# Fitting a nanobody to the T4 anti-sigma factor

The site on the 10 kDa anti-sigma factor of phage T4 posed a mixed chemical problem: its helices presented aliphatic and aromatic side chains among charged ones. A binder had to cover the greasy surface without burying polar groups unpartnered. All structures and binding outcomes here came from a computational assessment of predicted interfaces, and none was measured.

Target: MNKNIDTVREIITVASILIKFSREDIVENRANFIAFLNEIGVTHEGRKLNQNSFRKIVSELTQEDKKTLIDEFNEGFEGVYRYLEMYTNK

Starting nanobody: EVQLVESGGGVVQPGGSLRLSCAASGFTISNYAMYWYRQAAGIERELIATIFKKGYTLYVDSVKGRFTISRDNSENTMYLQMNSLRAEDTGLYYCARSSRTSFYFFYWGQGTLVTVSS

Predicted complex (target, then binder):
Amino acid sequence: MNKNIDTVREIITVASILIKFSREDIVENRANFIAFLNEIGVTHEGRKLNQNSFRKIVSELTQEDKKTLIDEFNEGFEGVYRYLEMYTNK
Amino acid sequence: EVQLVESGGGVVQPGGSLRLSCAASGFTISNYAMYWYRQAAGIERELIATIFKKGYTLYVDSVKGRFTISRDNSENTMYLQMNSLRAEDTGLYYCARSSRTSFYFFYWGQGTLVTVSS
């Protein structure tokens, strides 16, 4: 039973790995990134991700959750988090 | 208890091949993303390859085309096939499993030494 923060942590981790492997092209596009997450087996509450659930999971993070993720993540979090914010705005 | 044990390191000439093993216990390897890192003397550990839960693989450019990560779920073991080895590949090789509770809290093996020397 994953909390939203646990799912977002997994999502951020995958994005950071893709960036380290020079695959920002996957992260830049929400549909491609969600498809990749599903291909590798990331789920939320036992279900595959889609654009609505992805947006909801990210948008429901509290400011305390965001601070927790920032404290856990080192340099580069701002770049990864910017991608996540882009996805929730549109 | 989560444990990872690397093996298969040794001394090899440039252009040679080695196959590293990572035997896992305390968890089912196919339920987690698994990683290979290496560390040359005096340098931070470098992530070089990843295999995700469903088998998707990624490599850094410096090893792409030369190294192949794989796993045998029935043996609960991950492998790294290393071909066309170069002097710069010399180092300690670690396998790792991610933590679900932190980005930076990995379970690590003790490492296996690869020496590429002419």
């Amino acid at each position: 039973m994953n909390k939203n923060i646990d799912t977002v942590r997994e999502i951020i981790t995958v994005a950071s790995i893709l960036i380290k492997f020079s695959r920002e092209d996957i992260v830049e596009n929400r549909a491609n990134f969600i498809a990749f997450l599903n291909e590798i087996g990331v789920t939320h509450e036992g279900r595959k991700l889609n654009q609505n659930s992805f947006r909801k999971i990210v948008s429901e993070l509290t400011q305390e959750d965001k601070k927790t993720l920032i404290d856990e993540f080192n340099e580069g979090f701002e770049g990864v988090y910017r991608y996540l914010e882009m996805y929730t705005n549109k | 208890e989560v444990q990872l044990v690397e093996s298969g390191g040794g001394v090899v000439q440039p252009g040679g091949s080695l196959r590293l093993s990572c035997a896992a216990s305390g968890f089912t390897i196919s339920n987690y993303a698994m990683y290979w890192y290496r560390q040359a003397a005096g340098i931070e550990r470098e992530l070089i390859a990843t295999i995700f839960k469903k088998g998707y693989t990624l490599y850094v450019d410096s090893v792409k085309g030369r190294f192949t990560i794989s796993r045998d779920n029935s043996e609960n073991t991950m492998y790294l096939q290393m071909n066309s080895l170069r002097a710069e590949d010399t180092g300690l090789y670690y396998c790792a499993r991610s933590s679900r509770t932190s980005f930076y809290f990995f379970y690590w093996g003790q490492g296996t030494l690869v020496t590429v020397s002419s």

Numbering runs sequentially along each chain, not by an antibody scheme. Initially, the binder's CDR1 met target I17, its CDR2 stretched from target F21 to G41, and its CDR3 reached target E72 and F73. Framework residues L47 and V60 also lay against target F21.

## Trial 1: F52M, L58I, F103L

With F52M, L58I and F103L, affinity was predicted to rise over the starting design. Binder residue 52 kept target I17 and traded I40 for F36, while residue 58 stayed on target F21. Binder F103 had touched target R9, T13, E72 and F73; leucine retained only F73. These contacts did not explain the gain, but all three changes were carried forward.

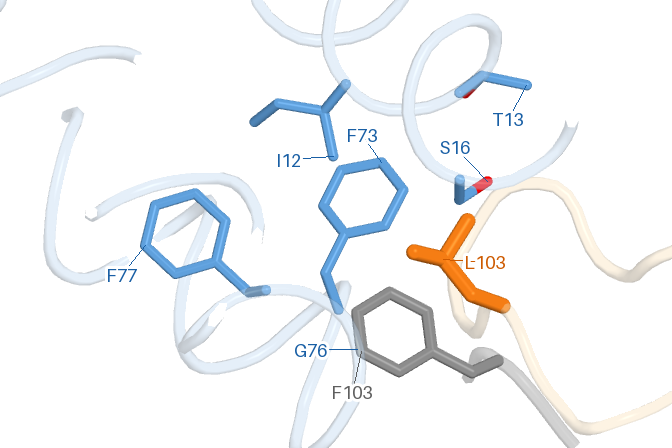
F103L near target T13, S16, F73 and F77, with the old binder laid onto the new pose, the old side chain gray, the new one orange and target residues blue. Each close-up shows one of several predicted models, with close polar atoms joined by dashes; the text counts only contacts that most of the models share.

## Trial 2: M52F, Y56I

M52F with Y56I, versus the current lead, left the predicted advantage with the lead. Binder M52 had rested on target I17 and F36, and binder Y56 on target F36 and I40. The variant could not be placed reliably, so its contacts were unknown and neither change could be singled out.

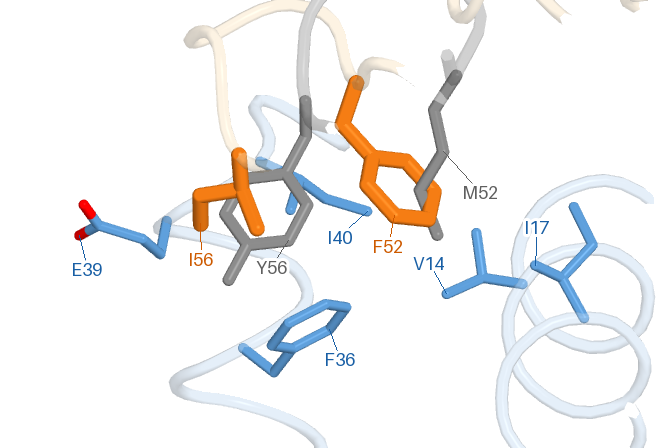
Y56I and M52F beside target I17, F36, E39 and I40.

## Trial 3: A33V, K53R

For the A33V and K53R variant, modelled binding was about the same, and the current lead stood. Binder residue 33 still only grazed target I17, now also brushing T13. Binder K53 had skirted target E10; arginine formed a salt bridge with it but approached the positive target R9, so attraction and repulsion may have cancelled. The pose also shifted, rearranging several CDR2 contacts.

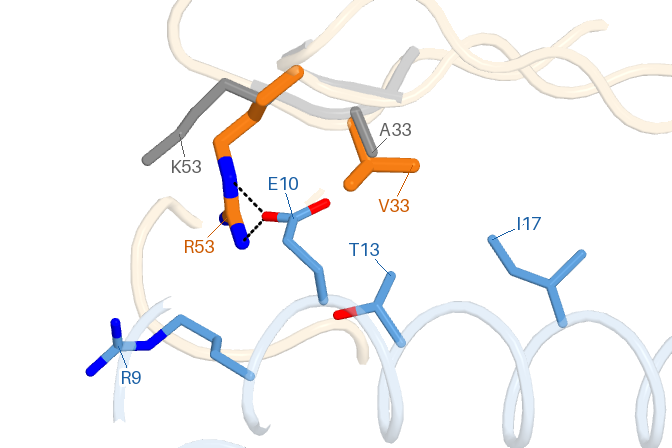
K53R and A33V near target R9, E10, T13 and I17, with the old binder laid onto the new pose.

## Trial 4: Y56W, R100Q

Benchmarked against the current lead, the Y56W and R100Q variant ranked far lower for predicted binding and was dropped. Binder Y56 had covered target F36 and I40, while binder R100 sat near the like-charged target R9. Tryptophan may have been too bulky, but no dependable pose emerged, and losing the arginine could also have mattered.

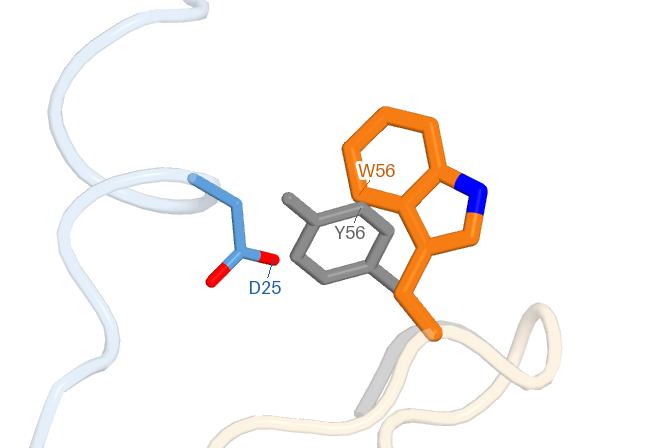
Y56W with target D25, the old binder laid onto the new pose.

## Trial 5: Y35L

Were the binder to take on Y35L, the expected result would be weaker binding. Binder Y35 had leaned on target I17, whereas leucine made no lasting contact, presumably for lack of reach. CDR3 gained a salt bridge from R100 to target E72, among other contacts, but lost packing on target F73 and N74. The tyrosine stayed.

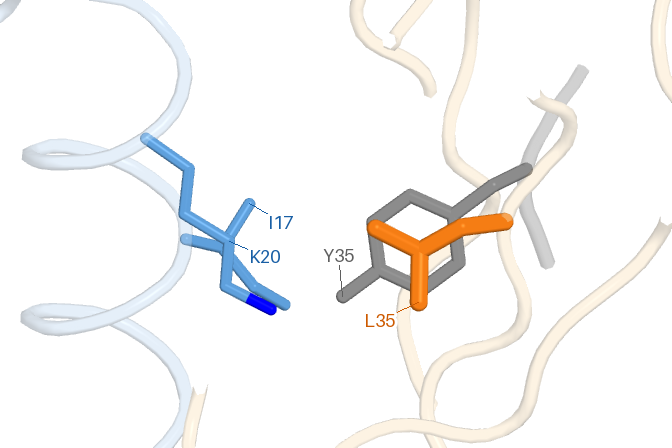
Y35L beside target I17 and K20.

## Trial 6: K54T

With K54T, affinity was expected to increase slightly. Binder K54 had lain against target I40 and G41; threonine kept the I40 contact and hydrogen-bonded to that residue's backbone. A short hydroxyl side chain plausibly suited this helix end, where backbone carbonyls often lack partners. The variant became the current lead.

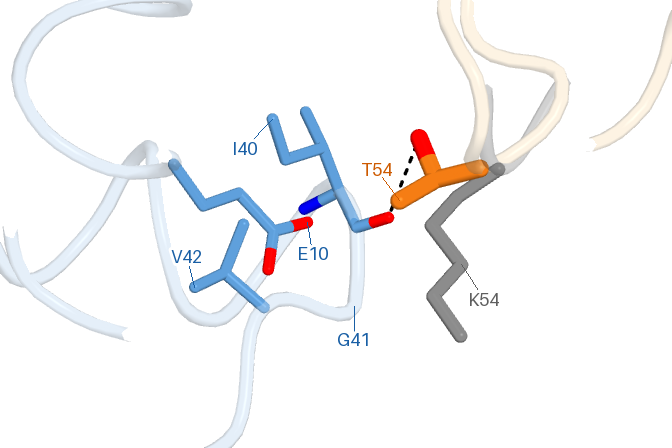
K54T beside target E10, I40, G41 and V42.

## Trial 7: M52F, I58L, S102R, L103P

Setting M52F, I58L, S102R and L103P against the current lead gave the variant the predicted advantage, and all four were kept. The restored binder F52 moved from methionine's target partners, V14 and I17, to F36 and I40, while binder L58 held target F21. Binder residue 102 remained peripheral.

Binder L103 had by now contacted target T13, S16, F73 and F77; proline met R9, E72 and F73 instead. Binder T54 switched its hydrogen bond to the target E39 backbone. Proline may have stiffened CDR3 usefully, though its contribution was not isolated.

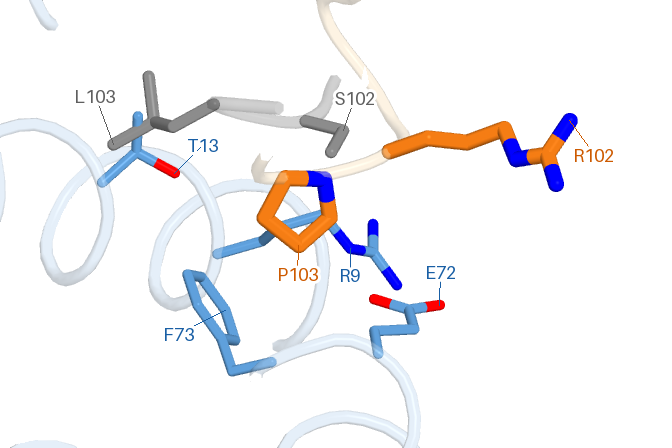
L103P and S102R near target R9, T13, E72 and F73, with the old binder laid onto the new pose.

## Trial 8: R102W, P103M, Y104V

For the R102W, P103M and Y104V variant, the interface was predicted to bind worse, leaving the current lead in place. Binder W102 gained packing and a backbone hydrogen bond at target E72, and binder M103 exchanged target E72 for E10 and T13. Binder V104 kept target F73 but lost tyrosine's contact with F77 and hydrogen bond to S16. Those losses, or a looser loop, may have outweighed the gains.

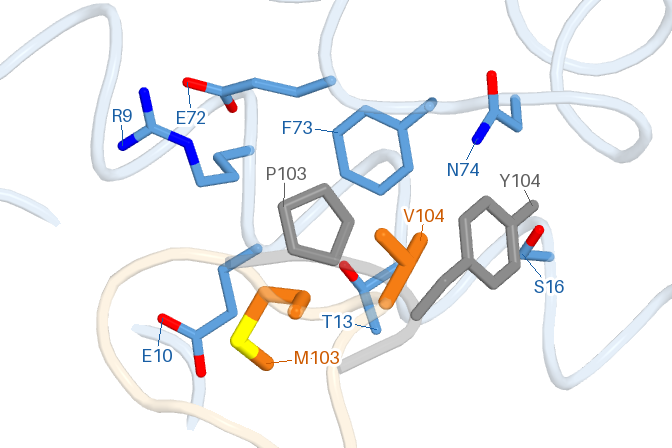
P103M and Y104V among target R9, T13, S16, E72 and F73.

## Trial 9: Y56I, R102Q

Compared with the current lead, the Y56I and R102Q variant ranked about equally for computed binding and was not adopted. Binder I56 gave up target E39 but kept F36 and I40, suggesting that a ring was unnecessary there. Binder residue 102 went from brushing target R9 to having no stable partner.

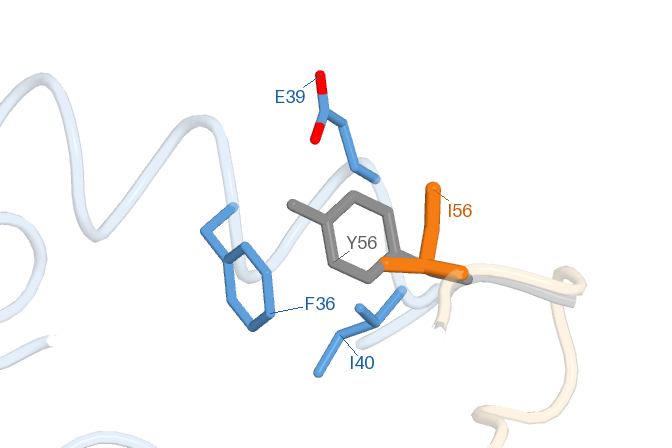
Y56I beside target F36, E39 and I40.

## Trial 10: K53T, R100L

Giving the binder K53T and R100L brought a large predicted loss of binding, and both were discarded. Binder K53 had rested on target G41, while binder R100 had no consistent contact. The variant found no trustworthy pose, and those sparse earlier contacts did not explain so steep a fall.

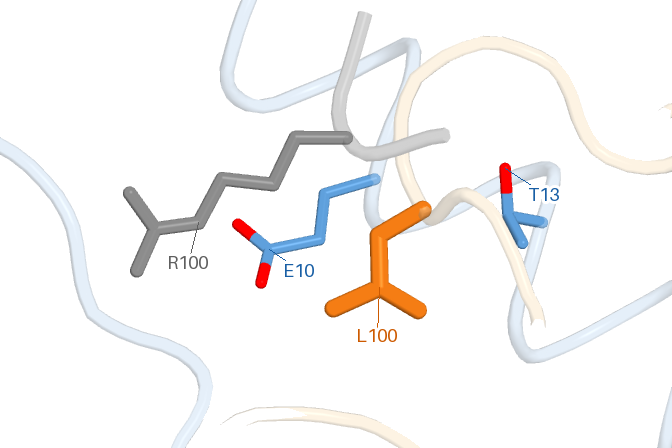
R100L near target E10 and T13.

## Trial 11: T50F, L58F, Y59I

With T50F, L58F and Y59I, affinity was predicted to fall sharply, so the current lead remained. Binder T50 and L58 had both pressed against target F21, which binder Y59 only grazed. Two added rings may have crowded that phenylalanine, although the modelled complex was too uncertain to tell.

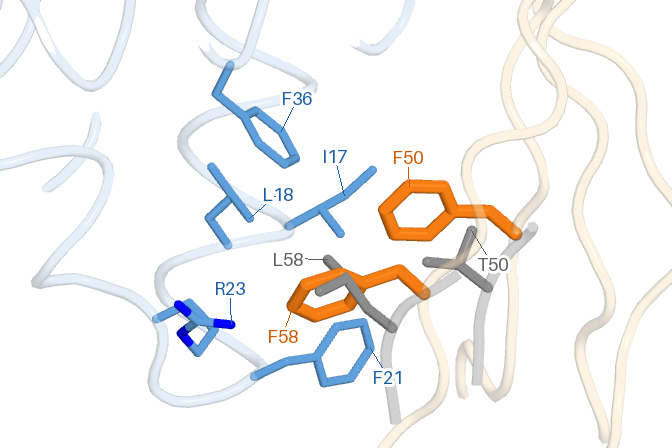
L58F and T50F near target I17, L18, F21 and F36.

## Trial 12: Y104S, F105S

Between the Y104S and F105S variant and the current lead, predicted binding favored the lead. Binder S104 lost tyrosine's hydrogen bond to target S16 and its packing on F73 and F77. Binder residue 105 had no steady partner either way. The missing tyrosine contacts were a plausible cause, though binder F105 might have supported the loop.

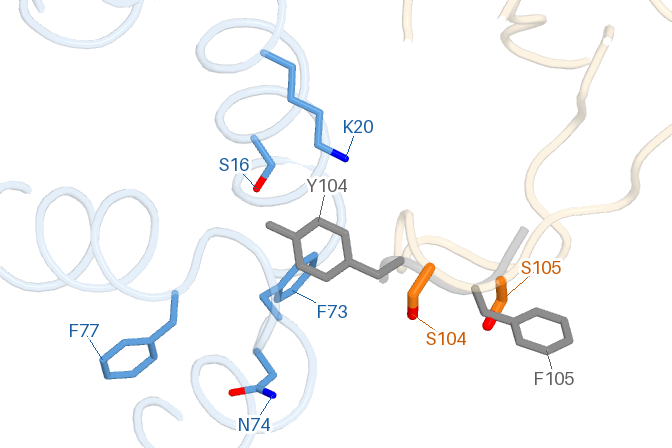
Y104S and F105S near target S16, F73, N74 and F77.

## Trial 13: A33I, T101R

For the A33I and T101R variant, the interface was modelled to bind better, making it the current lead. Binder I33 reached target I17, where alanine had made no steady contact. Binder R101 only skimmed target R9 and E72, losing the hydrogen bond that threonine's backbone had made to R9. Elsewhere, binder K53 gained a salt bridge to target E10. That bridge or the added hydrophobic packing may have helped, but the changes were not tested separately.

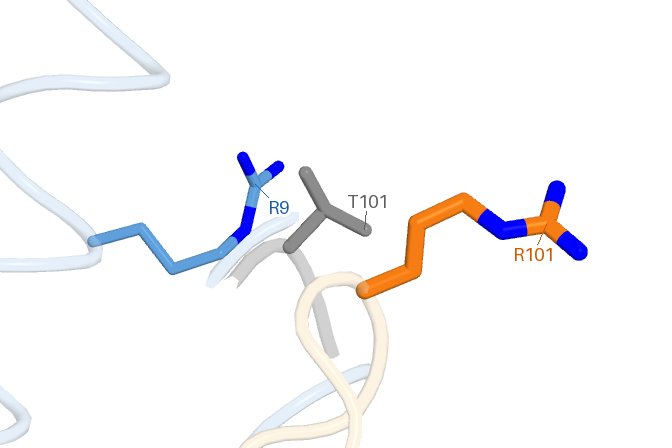
T101R beside target R9.

## Trial 14: K53R, Y56F, R100P, Y104S

Benchmarked against the current lead, the K53R, Y56F, R100P and Y104S variant ranked about level for predicted binding and was set aside. Binder R53 preserved the bridge to target E10, binder F56 kept target F36, E39 and I40, and binder residue 100 remained marginal. Binder S104 lost target S16 but retained F77 and hydrogen-bonded to the N74 backbone, perhaps explaining why serine was tolerated this time.

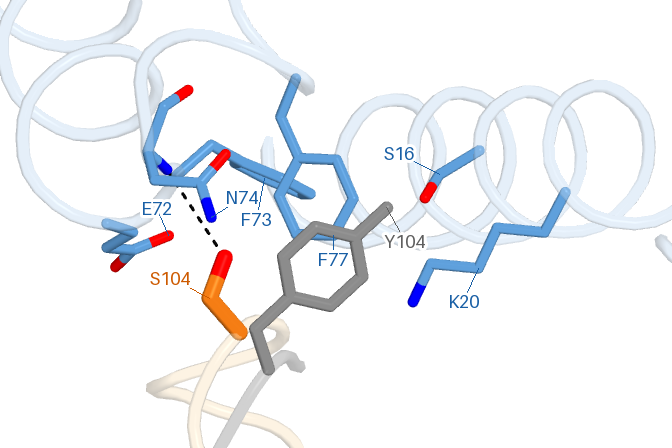
Y104S near target S16, F73, N74 and F77.

## Trial 15: K53Y, Y56I

Were the binder to take on K53Y and Y56I, the predicted result would be improved binding. Binder Y53 replaced lysine's salt bridge to target E10 with a hydrogen bond and lay against E10, I40 and G41. Binder I56 kept target E39 and I40 but lost F36, while binder T54 gained a backbone-to-backbone hydrogen bond with target I40. Since earlier variants containing Y56I had brought no gain, binder Y53 seemed the likelier contributor, though it was never tested alone. Both changes were kept.

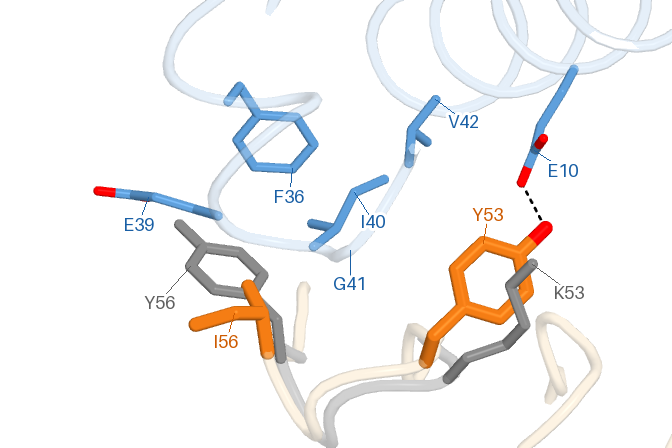
Y56I and K53Y among target E10, F36, E39, I40 and G41.

## What this target wants from a binder

The best design came from trial 15 and ranked far above the start in predicted binding. Its net changes were A33I, K53Y, K54T, Y56I, T101R, S102R and F103P.

Final nanobody: EVQLVESGGGVVQPGGSLRLSCAASGFTISNYIMYWYRQAAGIERELIATIFYTGITLYVDSVKGRFTISRDNSENTMYLQMNSLRAEDTGLYYCARSSRRRPYFFYWGQGTLVTVSS

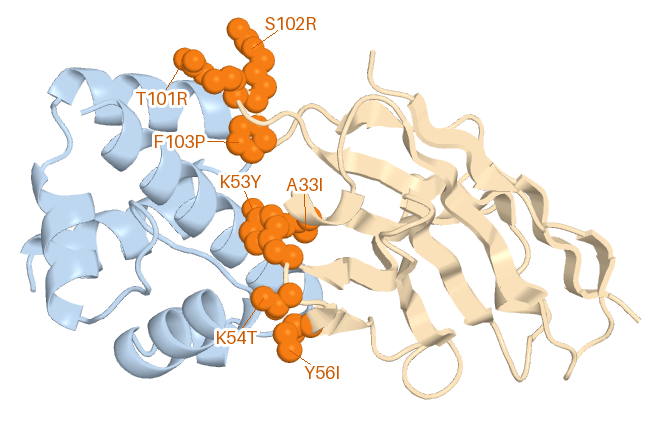
The whole final complex, with the target pale blue, the binder pale orange and side chains that differ from the start as orange spheres.

The predictions favored a largely hydrophobic center: binder I33, Y35 and F52 on target I17, and binder L47, T50, L58 and V60 around target F21. Beside target I40, they favored packing combined with hydrogen bonding, through a tyrosine at binder position 53 that reached target E10 and a threonine at binder position 54 that engaged the target backbone. Binder position 56 accepted tyrosine, phenylalanine or isoleucine, depending on context. In CDR3, they favored P103 and Y104 against target F73, with the tyrosine also bonding to target S16.

The clearest change to avoid was shortening binder Y35 to leucine. Other warnings came only from combined changes: added rings around target F21, Y56W with R100Q, K53T with R100L, and shrinking binder Y104 without a replacement hydrogen bond at that position.